Editing a nanobody against tRNA lysidine(34) synthetase TilS

A cysteine marks the site examined here, on a strand with acidic residues toward either end. The target is TilS, a tRNA-modifying enzyme from an unclassified Chromobacterium, and the binder is a nanobody. Nothing here is measured in a lab: structures and outcomes alike are computed predictions.

Target sequence: PAAVPLAALDPTAECLVEEWGGVLSWEWRPRGLPAALLAQGLLLCPRQGGERLASAVGRKPVKNFLQEAGIAPPLRERWPLLCDAGGRLLALPGVAVDADLAAGPGWWPCWRPLPASSG

Starting nanobody: QVQLVESGGGLAKPGGSLRLSCVATGTFPAPEKMGWYRQAPGKDRELVAEISSDGRPNYADSVKGRFTISRDDAKNAVYLQMSDLKSEDTAVYYCNIILIPYYRGFVIRLIYWGQGTRVTVSS

Folding the sequences together gives this model.
């Protein structure tokens, strides 16, 4: 699917993103994205290959995060990336937040894929 | 910012009635849909009733003929009249509204939920 701009979102709402067939929501967690990043406007982006995200033990490929989280193989290739307006990867919704950005309490994105309609 | 407050839940006997109310506060255009969902312990949240901006309702099969949904756009409110209550209606009931932001080229819906109001039906 195409990248979808998510203007400054109210984290108390769920966001149904029809082109991606899923619902983006937020939880307040001890380690999450600072509210200032949500206020700047975000993008829901497709994987291009080769993306990496900071972990507690260094930067890891996105595919490793998805495998380690048990995301079913059909969902991995189209799992959304959450990015800032400049294209910086911030999180894999439901899976991980960039460890360098999640220094303290903040918003943790959740992704709920919806069943395919008609089939 | 939008906030939804449910009221009207409580204890009822089988065959009884309750009326749930939900008022949305904040500034927003008329919602595309307003609705009621319920969640019993250990189960997923399920649709009970919804009503679109043109006033057309949609009901779960389990409540057809017993429950009536209505909306009052002047008050930003949605109501659920529950009649002929059964023990399987026991759940926490949540209202929601669905907004479409003013926005070209993308279909994004914002879904706001209330805090829930408990309905218990027991003898």
């Amino acid at each position: 699917p195409a990248a979808v701009p998510l203007a400054a979102l109210d984290p108390t709402a769920e966001c149904l993103v029809e082109e991606w067939g899923g619902v983006l929501s937020w939880e307040w967690r001890p380690r999450g994205l600072p509210a200032a990043l949500l206020a700047q406007g975000l993008l829901l982006c497709p994987r291009q290959g080769g993306e990496r995200l900071a972990s507690a033990v260094g930067r890891k490929p996105v595919k490793n995060f998805l495998q380690e989280a048990g995301i079913a193989p059909p969902l991995r290739e189209r799992w959304p990336l959450l990015c800032d307006a400049g294209g910086r990867l911030l999180a894999l919704p439901g899976v991980a937040v960039d460890a360098d950005l999640a220094a303290g309490p903040g918003w943790w994105p959740c992704w709920r894929p919806l069943p395919a309609s008609s089939g | 910012q939008v906030q939804l407050v449910e009221s009207g839940g409580g204890l009822a006997k089988p065959g009884g009635s309750l009326r749930l109310s939900c008022v949305a506060t904040g500034t927003f255009p008329a919602p595309e849909k307003m609705g009621w969902y319920r969640q019993a312990p250990g189960k997923d949240r399920e649709l009970v009733a919804e009503i679109s901006s043109d006033g057309r309702p949609n009901y779960a099969d389990s409540v057809k003929g017993r429950f009536t949904i209505s909306r009052d756009d002047a008050k930003n409110a949605v109501y659920l009249q529950m009649s002929d209550l059964k023990s399987e209606d026991t759940a926490v009931y949540y209202c929601n509204i669905i907004l479409i932001p003013y926005y070209r080229g993308f279909v994004i819906r914002l879904i706001y939920w209330g805090q829930g109001t408990r309905v218990t039906v027991s003898s």

Numbering runs sequentially along each chain, not by an antibody scheme. The nanobody's CDR3 loop lies along the target strand, forming backbone hydrogen bonds with target E14 and L16, while framework residue W113 also meets target E14. Each round edits the reference, meaning the best design so far.

1. Binder L110 rests against target C15. Could L110D boost predicted affinity for the target? No, it is predicted to reduce binding sharply. No reliable bound pose emerges, and the starting design stays the reference. A charged aspartate probably suits the nonpolar contact with cysteine poorly.

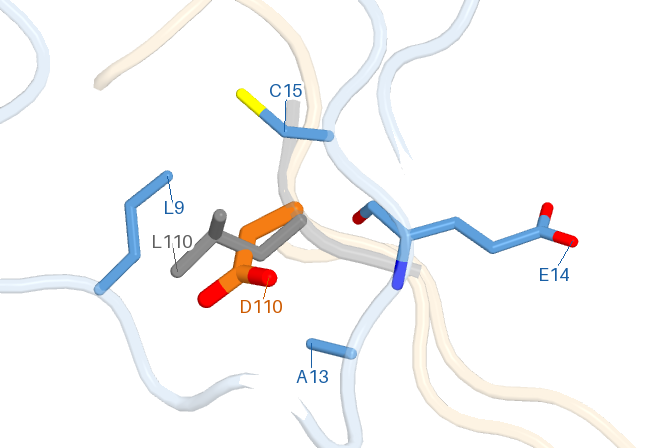
L110D overlaid on the earlier pose near target C15, with the old side chain gray, the new one orange and target residues blue. Throughout, dashed lines are the polar contacts of just the one model drawn; only those that persist from model to model count as bonds in the text.

2. Binder Y112 lies against target loop residues D10 and A13. Does the nanobody bind better with Y112Q? No, it is predicted to bind far worse, and the edit is dropped. The variant cannot be placed with confidence. Glutamine can still form hydrogen bonds, so the missing ingredient may be the broad ring.

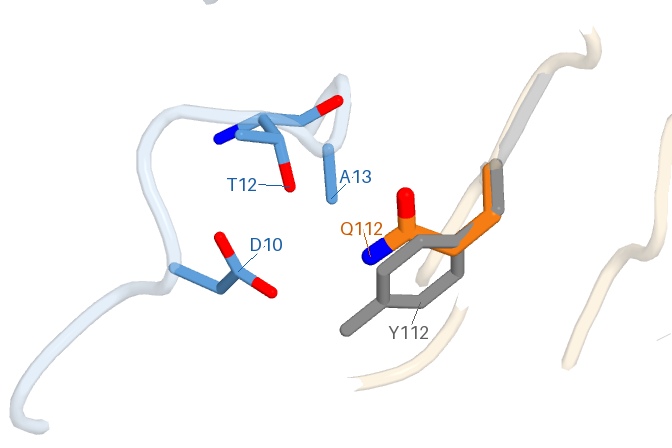
Y112Q overlaid on the earlier pose beside target D10, T12 and A13.

3. Binder I111 packs against target E14, and their backbones are hydrogen-bonded. Which bin does I111T belong in: stronger binder, weaker binder or no change? Weaker binder, by a large predicted margin, so the reference stands. The pose becomes uncertain. Threonine keeps the branched shape, which suggests that isoleucine's bulk or hydrophobicity matters.

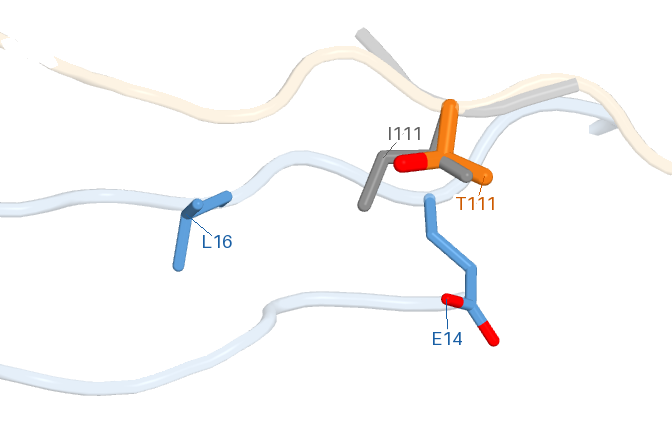
I111T overlaid on the earlier pose beside target E14 and L16.

4. Binder L110 and I111 meet target C15 and E14, respectively. Does binding survive L110Y and I111Y intact? No, it is predicted to weaken greatly, and neither edit is kept. No dependable complex is found. Two large rings may crowd the strand pairing, though their effects cannot be separated.

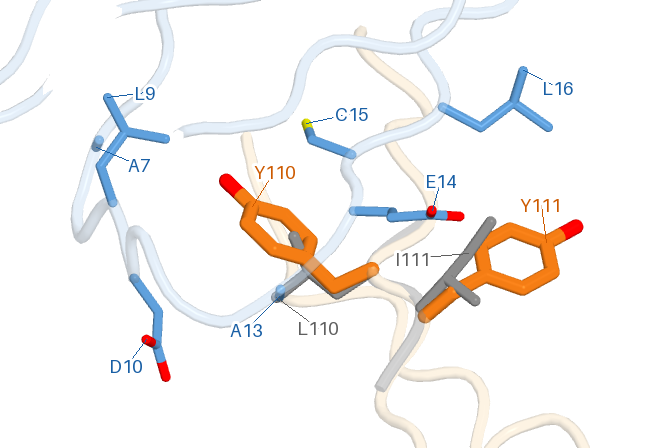
L110Y and I111Y near target E14, C15 and L16.

5. Binder F106 covers target V4 and P5, and binder L110 touches target C15. Binder R109 pairs with target L16 and forms a salt bridge to target E18. What do F106R, R109N and L110W do to binding? They are expected to impair it severely and are discarded. With no trustworthy pose, the lost phenyl ring, the lost bridging charge and the added bulk all remain possible causes.

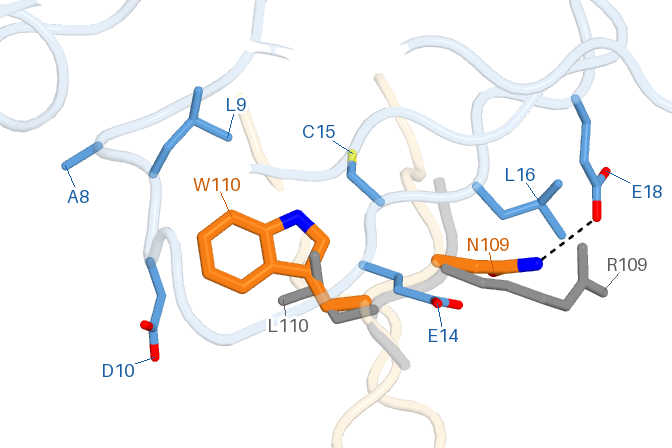
R109N and L110W near target C15, L16 and E18.

6. Binder V107 grazes target L16, V17 and E18, binder L110 meets target C15, and binder Y112 covers target D10 and A13. Do V107K, L110Q and Y112P improve binding, or are they a liability? They are a major predicted liability, and the reference is unchanged. The binding mode is unresolved. Proline may distort the backbone, while the other edits make nonpolar positions polar.

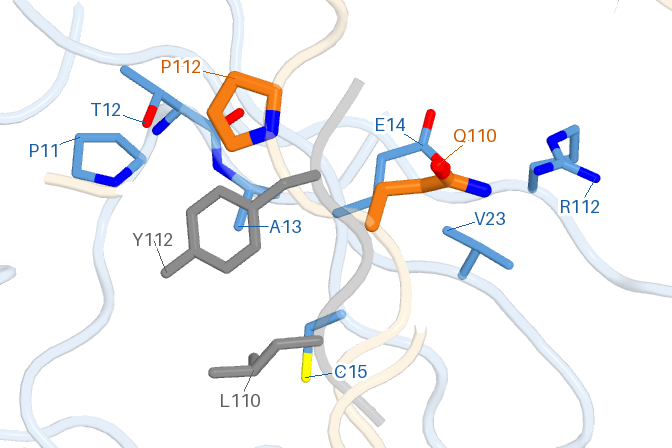
Y112P and L110Q overlaid on the earlier pose near target A13, E14 and C15.

7. Binder P57, in CDR2, and Y103, in CDR3, make no consistent target contact, while binder R109 engages target L16 and E18. Could P57T, Y103I and R109H boost computed affinity? Yes, they are expected to boost binding, and this design becomes the reference. Binder H109 keeps the backbone bond and packing with target L16, and a hydrogen bond to target E18 replaces the salt bridge. Binder I103 brushes target P5, binder F106 gains target A3, and binder T57 stays off the interface. A closer fit may explain the gain, but no single edit can be credited.

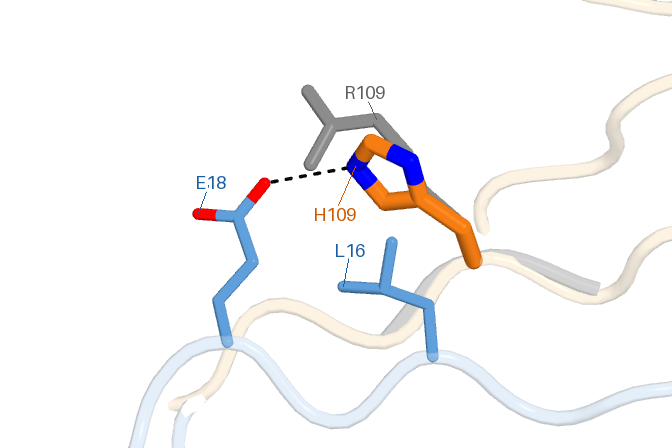
R109H beside target L16 and E18.

8. Binder V107 now packs against target E18 and bonds to its backbone, while binder H109 contacts target L16 and E18. Does the nanobody bind better with V107I and H109Y? No, predicted binding is about the same, so the reference stays. Both backbone bonds persist, but binder Y109 lacks the hydrogen bond to target E18. That bond may be dispensable, or its loss may be offset.

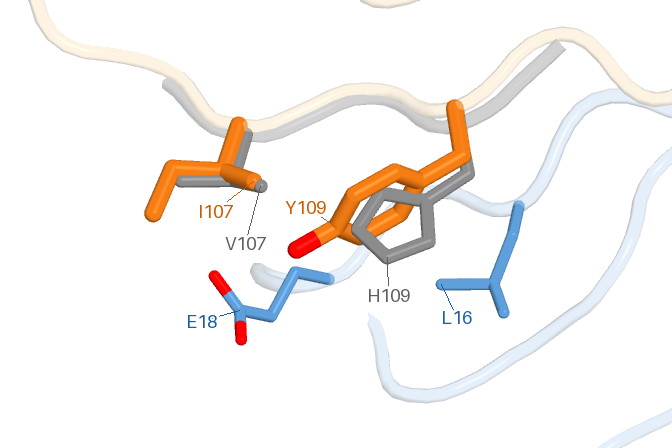
H109Y and V107I beside target L16 and E18.

9. Binder F106 spans target A3, V4 and P5. Does F106L sort as stronger binder, weaker binder or no change? A much weaker binder is predicted, and the edit is dropped. Leucine retains only the contact with target V4. Hydrophobicity alone seems insufficient, perhaps because a flat ring covers this stretch better.

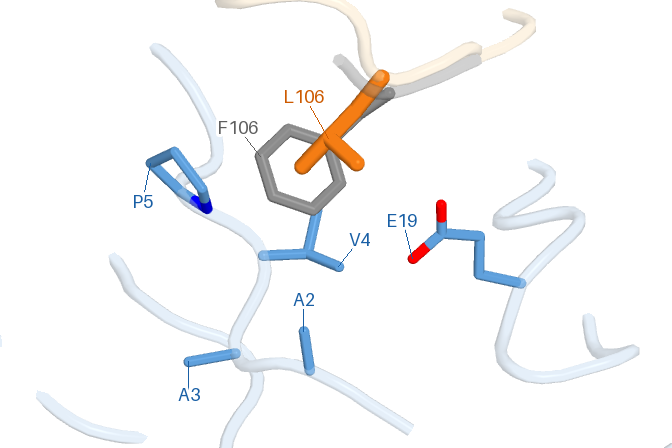
F106L near target A3, V4 and P5.

10. In the reference, binder I108 leans on target V4. Does binding survive I108T intact? No, modelled binding weakens, and isoleucine stays. Threonine contacts target C15 and V17 instead, and binder F106 loses target A3. A smaller, more polar side chain probably fills this hydrophobic patch less well.

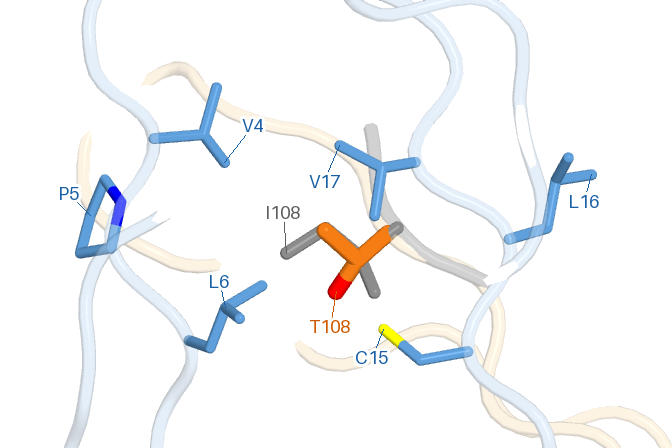
I108T among target V4, C15 and V17.

11. Binder V107 and I111 bond to the backbone of target E18 and E14, respectively. What do V107K and I111H do to binding? They are predicted to impair it heavily, and both are rejected. No convincing pose remains. Valine and isoleucine favor an extended backbone, so replacing both may loosen the pairing.

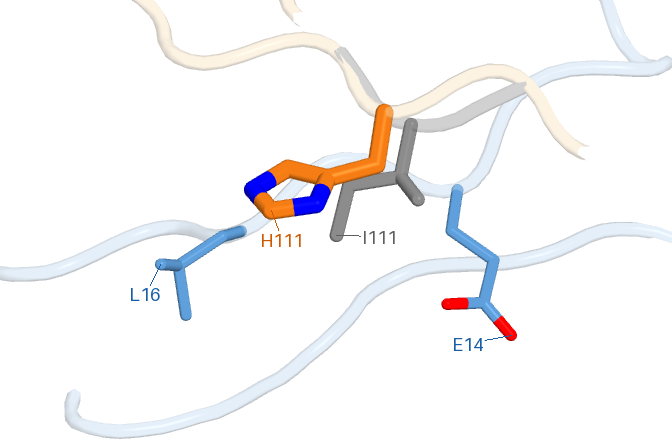
I111H beside target E14 and L16.

12. Binder F106 covers target A3 through P5, and binder H109 meets target L16 and E18. Binder Y112 touches target A13 and now hydrogen-bonds to target D10. Are F106N, H109G and Y112L an improvement or a liability? They are a severe liability for computed binding, so the reference holds. The nanobody has no clear placement, plausibly because removing three rings strips away packing along the loop.

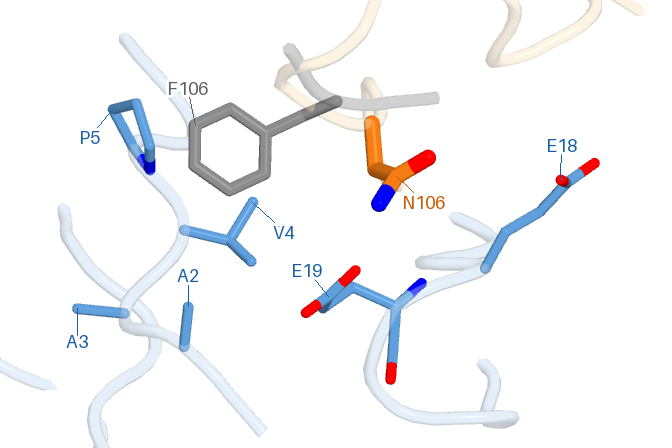
F106N overlaid on the earlier pose near target A3, V4 and P5.

13. Binder L110, I111 and Y112 line up along target C15, E14, A13 and D10. Could L110I, I111T and Y112F boost modelled affinity? No, they are predicted to reduce it greatly and are set aside. The pose is again unreliable. I111T was damaging alone in round 3 and may suffice here, so the two conservative edits cannot be judged.

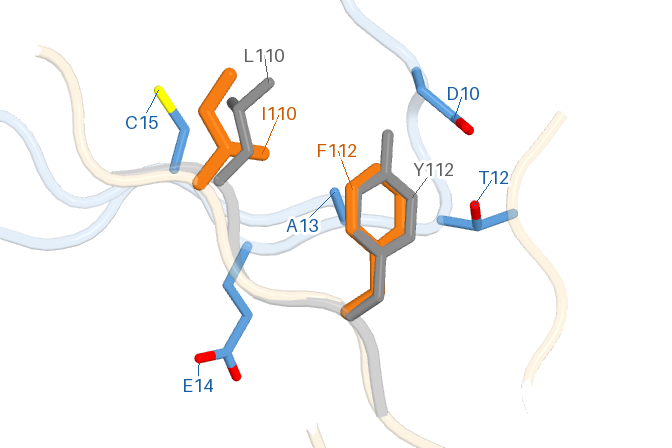
Y112F and L110I overlaid on the earlier pose near target D10, A13 and C15.

14. Binder F106 and I108 both contact target V4, while binder H109 engages target L16 and E18. Does the nanobody bind better with F106H, I108Y and H109Y? No, about the same by prediction, and the reference is retained. Binder Y108 reaches target V4, L6, C15 and V17 and bonds to the backbone of target A7, while binder Y109 packs against target L16 and E18. However, binder H106 has no stable contact, binder V107 releases target E18, and binder L110 leaves target C15. Gains and losses appear to cancel.

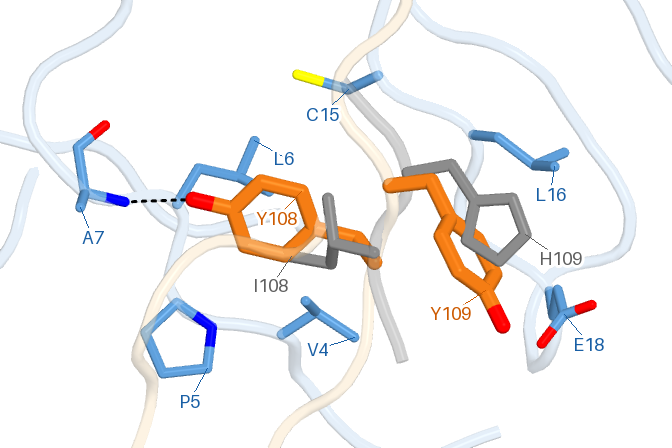
I108Y and H109Y near target V4, L6, A7, C15, L16 and E18.

15. Binder Y112 sits against target D10 and A13, hydrogen-bonding to the aspartate. Where does Y112W fall: stronger binder, weaker binder or no change? Stronger binder, by prediction, and it becomes the reference. Tryptophan preserves those contacts and adds packing and a hydrogen bond with target T12. Its larger ring system probably covers more of this loop while still offering a hydrogen-bond donor.

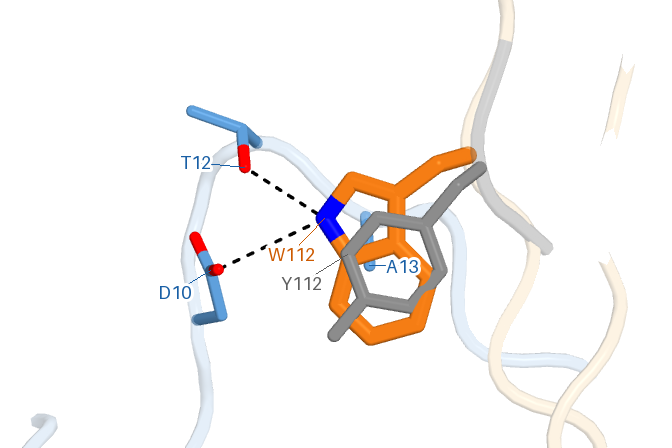
Y112W beside target D10, T12 and A13.

16. Binder I103 skims target P5, binder F106 covers target A3 through P5, and binder I111 pairs with target E14. Does binding survive I103T, F106N and I111V intact? No, it is expected to weaken sharply, and none is kept. Binder V111 retains the backbone bond, but binder T103 makes no lasting contact, binder N106 touches only target V4, and binder W113 stops packing against target E14. Thinner packing at both ends of the interface is a likely cause.

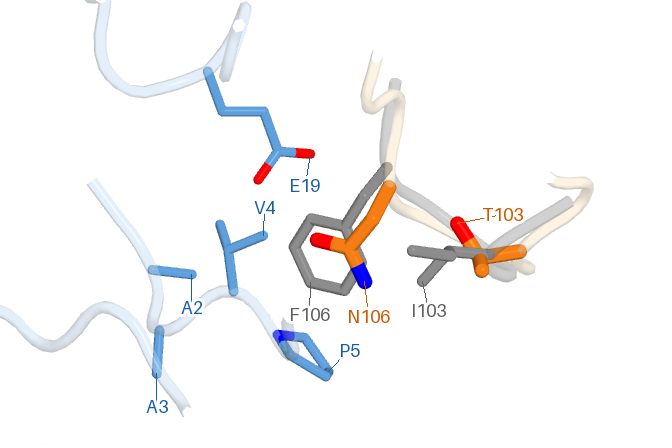
F106N and I103T near target A3, V4 and P5.

17. Binder A30, in CDR1, has no regular target contact, while binder F106 rests on target A3, V4 and P5. What do A30R and F106H do to binding? They are predicted to enhance it, and both enter the reference. Binder H106 packs against target V4, P5 and E19 and hydrogen-bonds to that glutamate. Binder I103 settles onto target P5 and A7, binder I108 trades target V4 for C15, and binder V107 loses its hold on target E18. Histidine may help by combining a flat ring with polarity, but it found no such contacts in round 14. Binder R30 makes no steady contact, yet a contribution from it cannot be excluded.

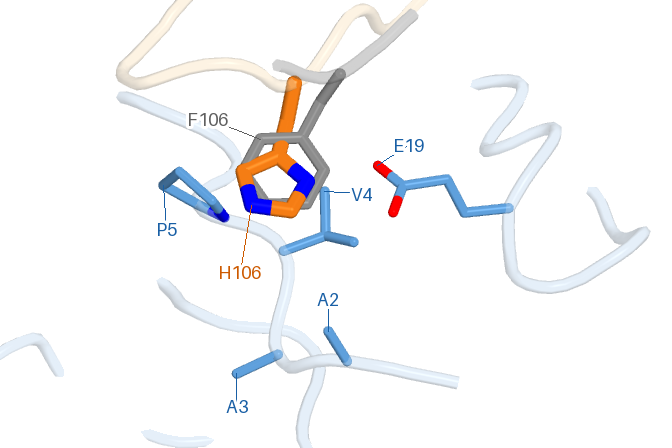
F106H near target V4, P5 and E19.

18. Binder I98, P101 and Y102 lie in CDR3 without persistent target contacts. Do I98V, P101V and Y102R improve binding, or are they a liability? Neither: they are predicted to be neutral, and the reference stands. The new residues also stay off the interface, which probably explains their lack of effect.

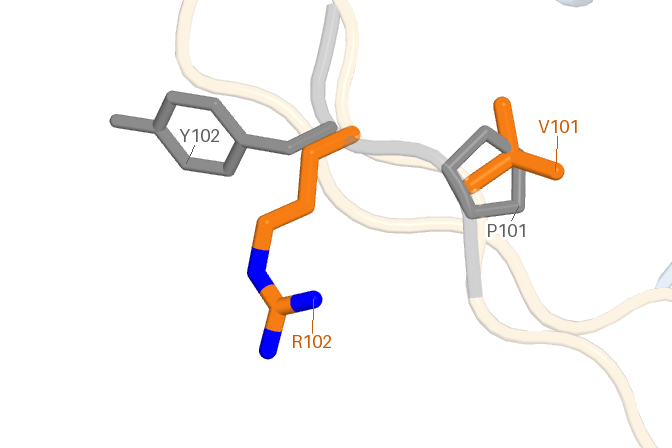
P101V and Y102R, with no target residue close enough to be drawn.

The best design is the one from round 17. It carries A30R, P57T, Y103I, F106H, R109H and Y112W, has a confidently modelled interface, and is predicted to bind far better than the start.

Final nanobody: QVQLVESGGGLAKPGGSLRLSCVATGTFPRPEKMGWYRQAPGKDRELVAEISSDGRTNYADSVKGRFTISRDDAKNAVYLQMSDLKSEDTAVYYCNIILIPYIRGHVIHLIWWGQGTRVTVSS

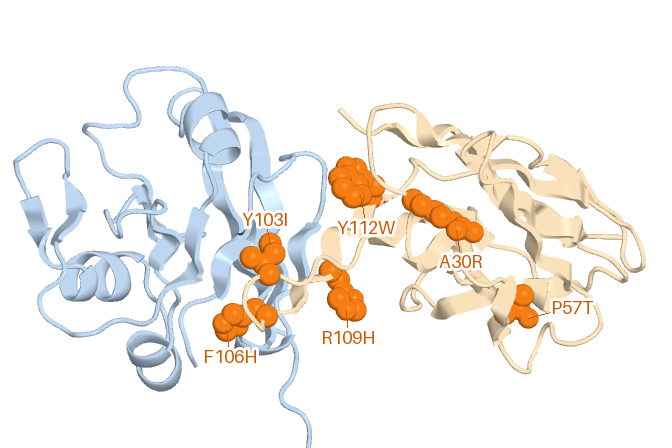
The final complex, with the target pale blue, the binder pale orange and side chains that differ from the start as orange spheres.

For this target, the predictions favor an extended CDR3 whose positions 109 and 111 pair with the backbone of target L16 and E14. The middle should stay hydrophobic, with binder I108 against target L6 and C15, binder L110 against target C15, and isoleucine at binder position 111. Binder position 109 accepts histidine or tyrosine in the combinations tried, so a salt bridge there appears optional.

At the ends, the predictions favor rings that can also hydrogen-bond: binder W112 at target D10 and T12, binder W113 at target E14, and binder H106 between target V4, P5 and E19, although that histidine's gain is seen only alongside A30R. Binder I103 adds nonpolar contact with target P5 and A7. The predictions argue against aspartate at binder position 110, threonine at 108 or 111, and non-aromatic side chains at 106 or 112.